Sequence changes in a nanobody loop against a RING-CH-type domain

The target is a RING-CH-type domain-containing protein from Candidatus Rokubacteria bacterium, and the sequence studied may be one domain of a longer protein. RING-type domains are generally small folds stabilised by bound zinc.

Target sequence: MDAELIRAKIRHKLRTGDLPDRHLLVLAIGPGTGKRCNACDREIYPSDVQCQCDLAVGGGVWFHKTCFALWKRVLRG

The site combines an oily surface with a basic one. Target strand residues L25, V26, L27, A28 and I29, with V49 and C51 nearby, supply most of the apolar surface. The loop residues H23 and L24 lie at one edge. A helix near the end of the target chain adds F68 and W71, together with the positively charged K65, K72 and R76.

The binder is a nanobody, a single antibody domain. Its residues are numbered sequentially along the chain, not by an antibody scheme.

Starting binder sequence: QVQLVESGGGSVQAGGSLRLSCAASGSTSSIGIFGWFRQAPGKEREGVAALSTSSGSTYYADSVKGRFTVSLDNAKNTVYLQMNSLKPEDTALYYCAADDIKFRVPFDDDLYDYWGQGTQVTVSA

The two are predicted to dock like this:
């Protein structure tokens, strides 16, 4: 998927509260386990690299590692 | 934005000690983790030590455990790497890294967005 399209999705989800706006804990990095990426809404396949993250109040957030990098960049402006 | 400046590198004989410093400036209150990495000629960059700023937890690569100590001086926004019992295989360019996001997997260098320029450590046999 085009990185520009993913950044647009991230910006929208930040505005609506569907993605956190900071302060995650990255728990694990590894091959995808079939989770849906919270940034791009696509499956994280075993051939992809997955960031498994935790929210302070509980609950998980999953990213493709590349989408995680884009999310950080959008947060920083 | 965060800037990191390493210092304290140099040459020492095997068995000696050095203390590296990494001074952080800019938006330093947002830093969640500091990491020390190193890269020897012809090798991939590897994690050495890391420190979480919120919990104070420290992490070490097996190759340096018991010999290196990472610490933080909050008043100076400076992280240190005390390196004791140095060996020739510790010879490398040492980098300080930091990020706003907290990690339990601190040695994945792709996760860190802020990096210093590196300071050379050379250990003679």
């Amino acid at each position: 998927m085009d990185a520009e399209l993913i950044r647009a999705k991230i910006r929208h989800k930040l505005r609506t509260g569907d993605l956190p706006d900071r302060h995650l804990l990255v728990l694990a990095i590894g091959p995808g386990t079939g989770k849906r990426c919270n940034a791009c809404d696509r499956e994280i396949y075993p051939s992809d690299v997955q960031c498994q993250c935790d929210l302070a109040v509980g609950g998980g957030v999953w990213f493709h590692k590349t989408c995680f990098a884009l999310w950080k960049r959008v947060l920083r402006g | 934005q965060v800037q990191l400046v390493e210092s304290g590198g140099g040459s020492v004989q095997a068995g000696g000690s050095l203390r590296l410093s990494c001074a952080a400036s800019g938006s330093t209150s947002s830093i969640g983790i500091f990491g020390w990495f190193r890269q020897a000629p012809g090798k991939e960059r590897e994690g050495v030590a890391a420190l979480s700023t919120s919990s104070g937890s420290t992490y070490y690569a097996d190759s340096v455990k018991g010999r290196f100590t990472v610490s933080l001086d909050n008043a100076k926004n400076t992280v240190y790497l005390q390196m004791n019992s140095l060996k020739p295989e510790d010879t490398a360019l040492y980098y300080c890294a930091a990020d706003d996001i907290k990690f339990r997997v601190p040695f994945d260098d792709d996760l860190y967005d802020y990096w210093g320029q590196g300071t050379q450590v050379t250990v003679s046999a």

All the target contacts of this design come from the third hypervariable loop, CDR3. Binder residues K102 and R104 pair through their backbones with V26 of the target, I101, F103 and L111 cover apolar surface, and a series of aspartates faces the basic helix residues. Y114 lies near the end of the loop, against R76.

Each variant below is compared with the reference, the best design so far, and replaces it only if predicted to bind better. Everything here is computed: the structures are predicted, and each outcome is a model's judgement of the interface, not an assay result.

1. The first variant carries the mutation Y114V. In the reference, binder Y114 hydrogen-bonds to target R76 and lies against its side chain. For the Y114V variant, binding to the target probably deteriorates, and the reference is kept. The new complex is not predicted confidently enough to read contacts for V114. A likely reason is that valine is smaller than tyrosine and has no polar group to offer R76.

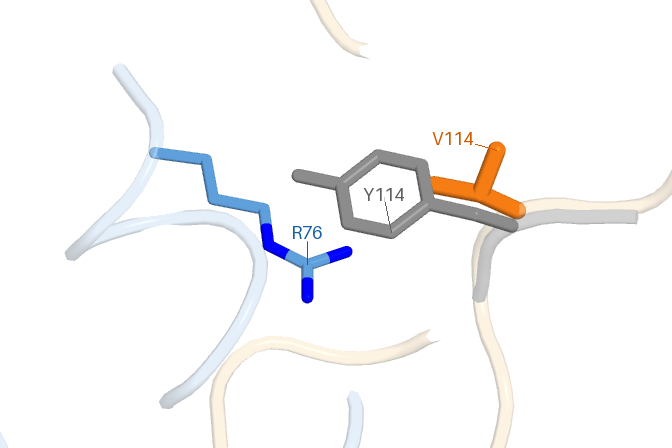
Close-up of Y114V, with the old side chain in gray, the new one in orange and target residue R76 in blue. These views use one predicted model apiece and draw its polar contacts as dashes; the description keeps to bonds found in a majority of the models.

2. The second variant combines R104K and D113Y. Binder R104 packs against target L25 and L27 and pairs through its backbone with V26. D113 forms salt bridges with K72 and R76 and also lies against R76. Set against the reference, the double variant is predicted to be a weaker binder, so the reference stands. Neither new residue is placed reliably. Losing the negative charge of D113 beside two basic residues may contribute, but the pair alone cannot show which mutation is responsible.

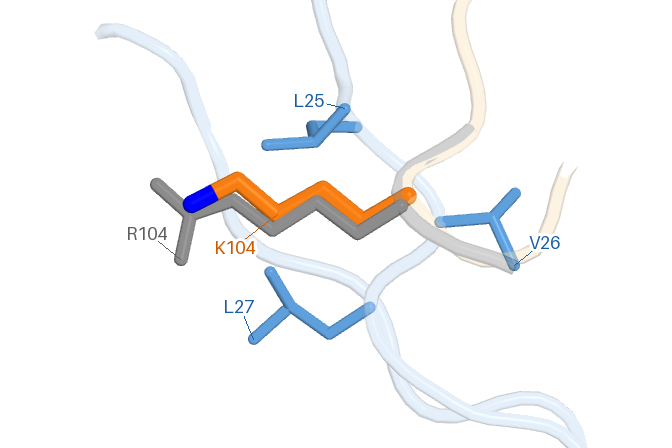
Close-up of R104K, with target residues L25, V26 and L27.

3. The third variant carries K102L. Binder K102 meets the target through a backbone hydrogen bond with V26, while its side chain makes no listed contact. The predicted change in binding for K102L is essentially none, and the reference is retained. L102 keeps the backbone pairing and adds packing on target L25. The extra apolar contact apparently brings little net benefit, perhaps because the backbone is what matters most here.

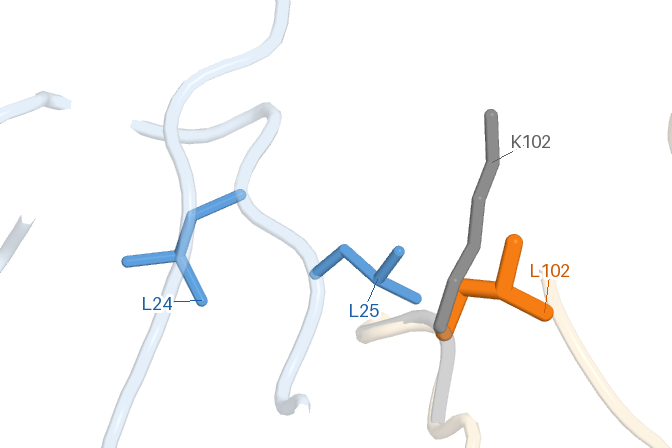
Close-up of K102L, with target residues L24 and L25.

4. The fourth variant combines I101F and F107R. Binder I101 packs on target F68, W71 and K72, whereas F107 has no steady contact with the target. For this double variant, binding to the target probably deteriorates, and the reference does not change. The model gives no dependable position for F101 or R107. One mutation enlarges an apolar side chain and the other introduces a positive charge, and their effects cannot be separated.

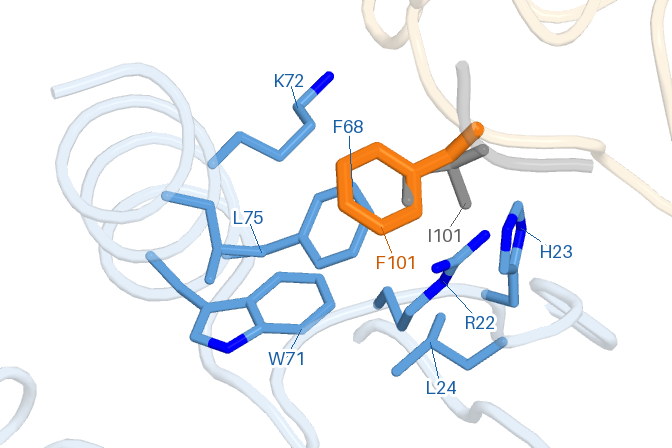
Close-up of I101F, with target residues R22, H23, L24, F68, W71, K72 and L75.

5. The fifth variant carries D113Y alone. As before, binder D113 forms salt bridges with target K72 and R76 and packs on R76. The D113Y variant, set against the reference, is predicted to be a weaker binder, and the reference is kept. Contacts for Y113 cannot be read with confidence. Tyrosine is neutral, so the probable cost is the loss of a negative charge facing a basic patch. This mutation is therefore enough by itself to weaken predicted binding, although the separate effect of R104K remains unknown.

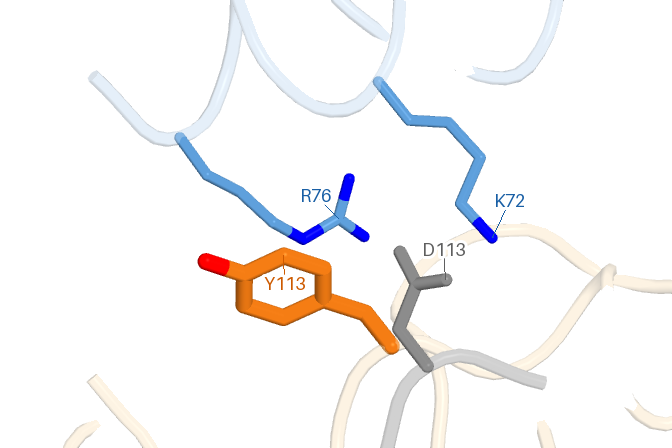
Close-up of D113Y, with target residues K72 and R76.

6. The sixth variant carries D110W. Binder D110 forms a salt bridge with target K65, as does its neighbour D108. The predicted change in binding for D110W is an increase, and this variant becomes the reference. W110 packs on I29, K65 and F68 of the target. In exchange, the D108 salt bridge with K65 disappears, as does the packing of L111 on I29. The likely reason is that a large aromatic side chain suits this mostly apolar surface better than a charged one, by enough to outweigh the lost contacts.

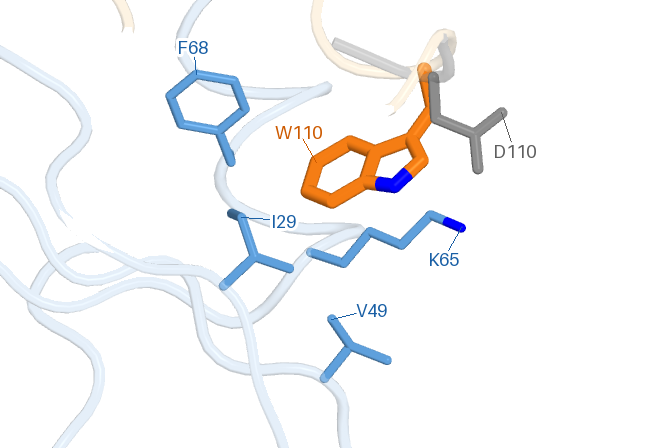
Close-up of D110W, with target residues I29, V49, K65 and F68.

7. The seventh variant carries L111Q. In the new reference, binder L111 packs on target F68, and its backbone hydrogen-bonds to K72. For the L111Q variant, binding to the target probably deteriorates by a wide margin, so the D110W design remains the reference. No reliable contacts are predicted for Q111. Glutamine is polar, which probably makes it a poor replacement for leucine against an aromatic ring.

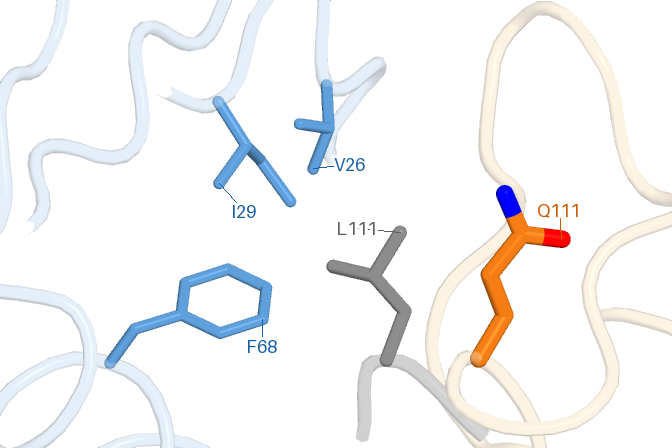
Close-up of L111Q, with target residues V26, I29 and F68.

8. The eighth variant carries V105Y. Binder V105 packs on target L27 and A28. Set against the reference, the V105Y variant is predicted to be a weaker binder, and the reference stands. Y105 makes only marginal contact with L27, and the neighbouring L111 exchanges its packing on F68 for packing on I29. Tyrosine is much larger than valine and is probably too bulky for this position.

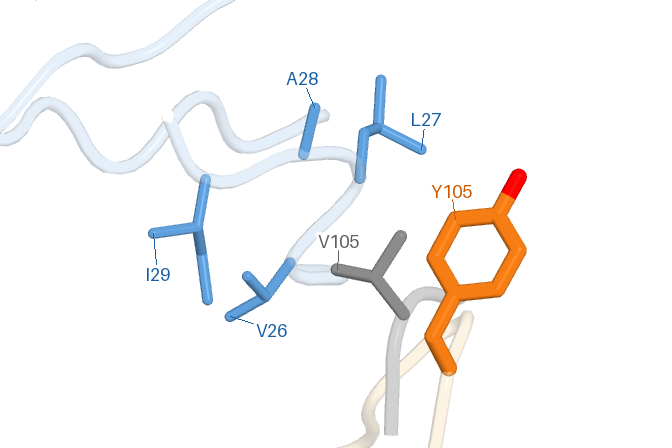
Close-up of V105Y, with target residues V26, L27, A28 and I29.

9. The ninth variant carries Y112V. Binder Y112 has only slight contact with target K72. The predicted change in binding for Y112V is a large decrease, and the reference is retained. V112 has no trustworthy placement in the model. The contacts do not explain so large a loss from a residue that touches the target so little.

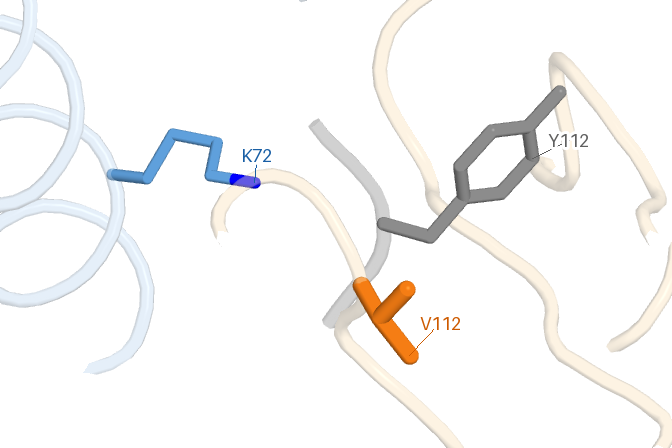
Close-up of Y112V, with target residue K72.

10. The tenth variant carries F103P. Binder F103 packs on target V26, between two residues whose backbones pair with the same target strand. For the F103P variant, binding to the target probably deteriorates severely, and the reference does not change. The predicted complex is too uncertain to assign contacts to P103. Proline restricts the backbone and removes the aromatic side chain, and either effect could plausibly disturb this stretch.

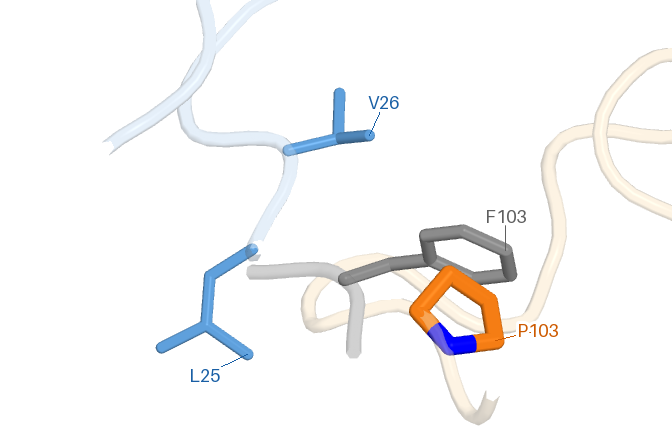
Close-up of F103P, with target residues L25 and V26.

11. The eleventh variant combines D100E and K102R. Binder D100 forms a salt bridge with target R76, and K102 again pairs with V26 through its backbone. The double variant, set against the reference, is predicted to be a stronger binder, and it becomes the new reference. R102 preserves the backbone pairing, but E100 shows no steady contact with the target. Both mutations conserve charge, and the listed contacts do not explain the gain or assign it to either one.

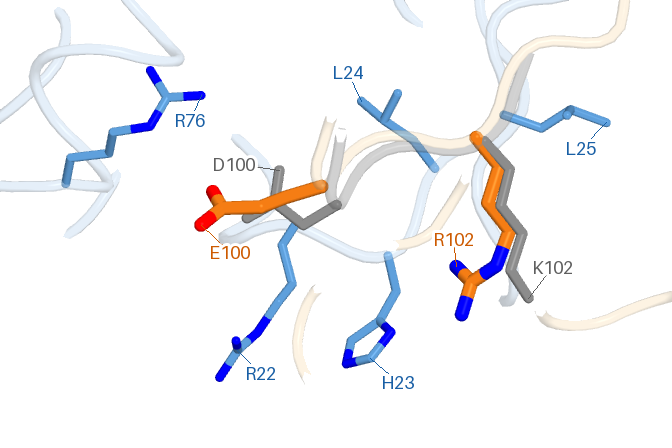
Close-up of K102R and D100E, with target residues R22, H23, L24, L25 and R76.

12. The twelfth variant carries I101Q. In the current reference, binder I101 packs on target W71 and K72. The predicted change in binding for I101Q is an increase, and the variant is carried forward as the reference. Q101 packs on H23, F68, W71 and K72, and its side chain hydrogen-bonds to the backbone of L24. Nearby, E100 now packs on H23, while R102 packs on L25 and gains a backbone hydrogen bond with L24. Glutamine can both pack and hydrogen-bond, which probably suits this mixed edge of the site better than a purely apolar side chain.

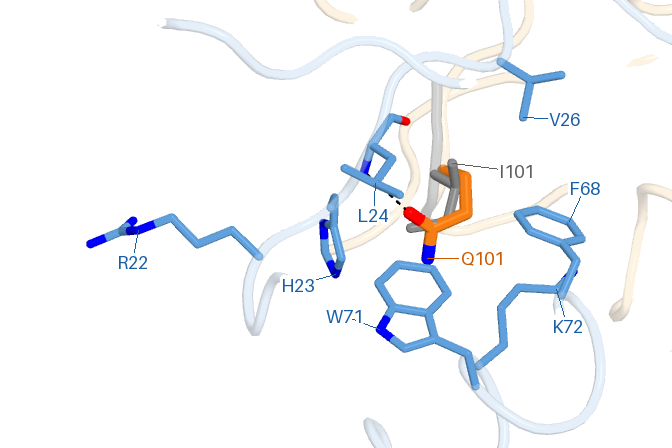
Close-up of I101Q, with target residues R22, H23, L24, V26, F68, W71 and K72.

13. The thirteenth variant carries F103L. Binder F103 packs on target V26. For the F103L variant, binding to the target probably persists about unchanged, and the reference is kept. L103 also packs on V26, while L111 gains packing on I29 and F68. Leucine is still apolar, which may be sufficient at this position.

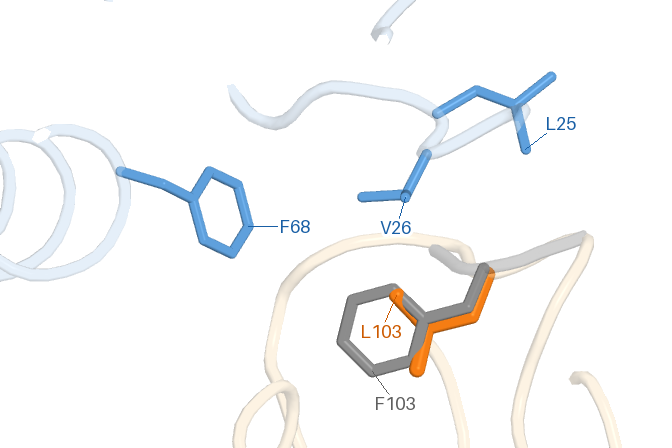
Close-up of F103L, with target residues L25, V26 and F68.

14. The fourteenth variant combines R104Y and Y114D. Binder R104 pairs with target V26 through its backbone and packs on L27, and Y114 hydrogen-bonds to R76. Set against the reference, the double variant is predicted to be a weaker binder, so the reference stands. Y104 keeps these contacts and adds L25, D114 forms a salt bridge with R76, and W110 gains packing on C51. However, Q101 loses F68 and D113 no longer packs on R76. These losses may offset the gains, but the fault cannot be assigned to either mutation.

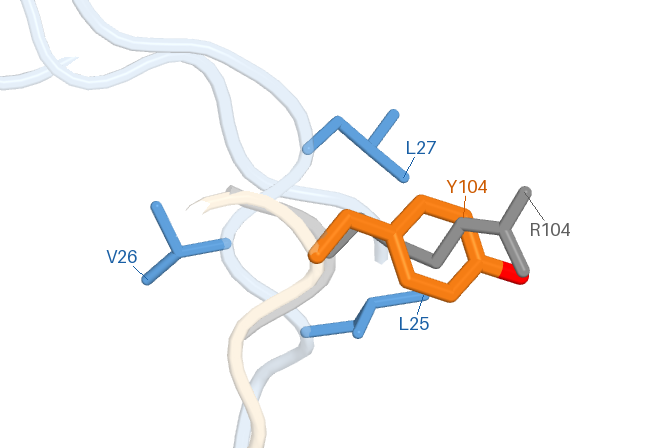
Close-up of R104Y, with target residues L25, V26 and L27.

15. The fifteenth variant carries D108I. Binder D108, without its earlier salt bridge, has only slight contact with target I29. The predicted change in binding for D108I is an increase, and this variant becomes the reference. I108 packs on I29, L111 also gains packing there, and W110 reaches C51, although V105 loses its packing on L27. An apolar side chain probably matches I29 better than a charged one.

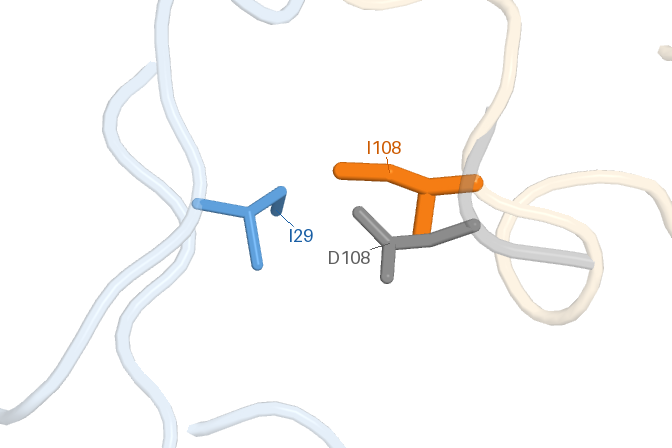
Close-up of D108I, with target residue I29.

16. The sixteenth variant carries L111F. Binder L111 now packs on target V26, I29 and F68, and its backbone hydrogen-bonds to K72. For the L111F variant, binding to the target probably deteriorates greatly, and the reference is retained. F111 keeps the backbone bond and the packing on V26 and I29 but loses F68. Phenylalanine is apolar but larger than leucine, so size may be the problem.

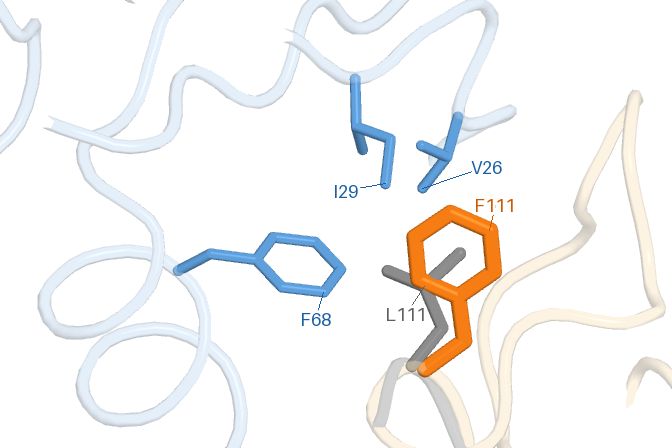
Close-up of L111F, with target residues V26, I29 and F68.

17. The seventeenth variant carries W110S. Binder W110 packs on target I29, V49, C51 and K65. The W110S variant, set against the reference, is predicted to be a weaker binder, and the reference does not change. S110 hydrogen-bonds to K65 but loses the listed packing. A small polar side chain probably cannot replace the broad apolar cover of tryptophan.

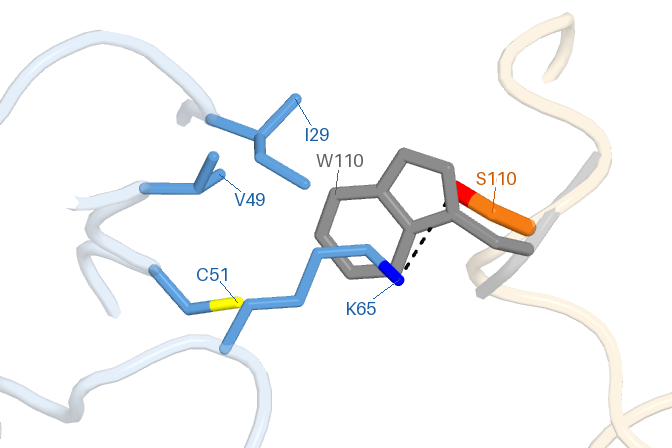
Close-up of W110S, with target residues I29, V49, C51 and K65.

The best design overall is therefore the D108I variant, which carries D100E, I101Q, K102R, D108I and D110W relative to the start. It is predicted to bind far better than the starting design, though whether it binds in reality is unknown.

Final binder sequence: QVQLVESGGGSVQAGGSLRLSCAASGSTSSIGIFGWFRQAPGKEREGVAALSTSSGSTYYADSVKGRFTVSLDNAKNTVYLQMNSLKPEDTALYYCAADEQRFRVPFIDWLYDYWGQGTQVTVSA

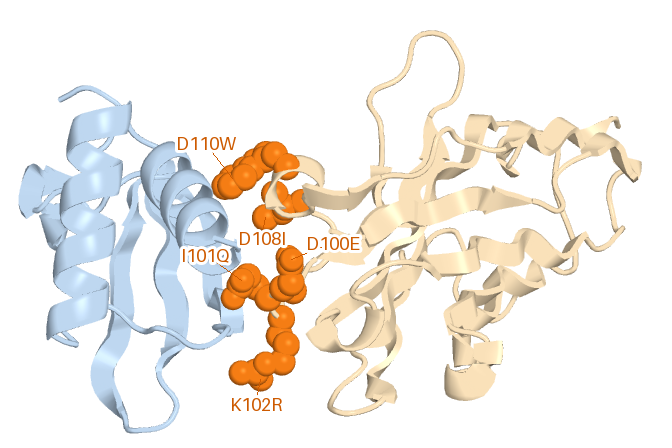
The whole final complex, with the target in pale blue, the binder in pale orange and the side chains that differ from the start as orange spheres.

The predictions favor a binder that treats the two halves of this site differently. Over the apolar surface, they favor leucine at binder position 111, where both a polar and a larger aromatic replacement are costly. They favor tryptophan at 110 over aspartate or serine, and isoleucine at 108 over aspartate. Position 103 accepts phenylalanine or leucine but not proline, and position 105 favors small valine over tyrosine.

Towards the basic helix residues, the negative charge of D113 is worth keeping, since its loss alone weakens predicted binding. Y114 should also stay: valine is worse there, and aspartate has been tried only alongside R104Y. At position 101, glutamine is favored over isoleucine beside H23 and L24, while phenylalanine has been tested only together with F107R.

Some preferences remain open. Glutamate at 100 and arginine at 102 help as a pair, with no separate credit, and the backbone pairing at 102 tolerates different side chains. R104 has been changed only in combination. Y112 is best left alone, although its contacts do not show why. Overall, the predictions advise against adding charge over the apolar strands, removing it opposite K72 and R76, or forcing bulk into positions 105 and 111.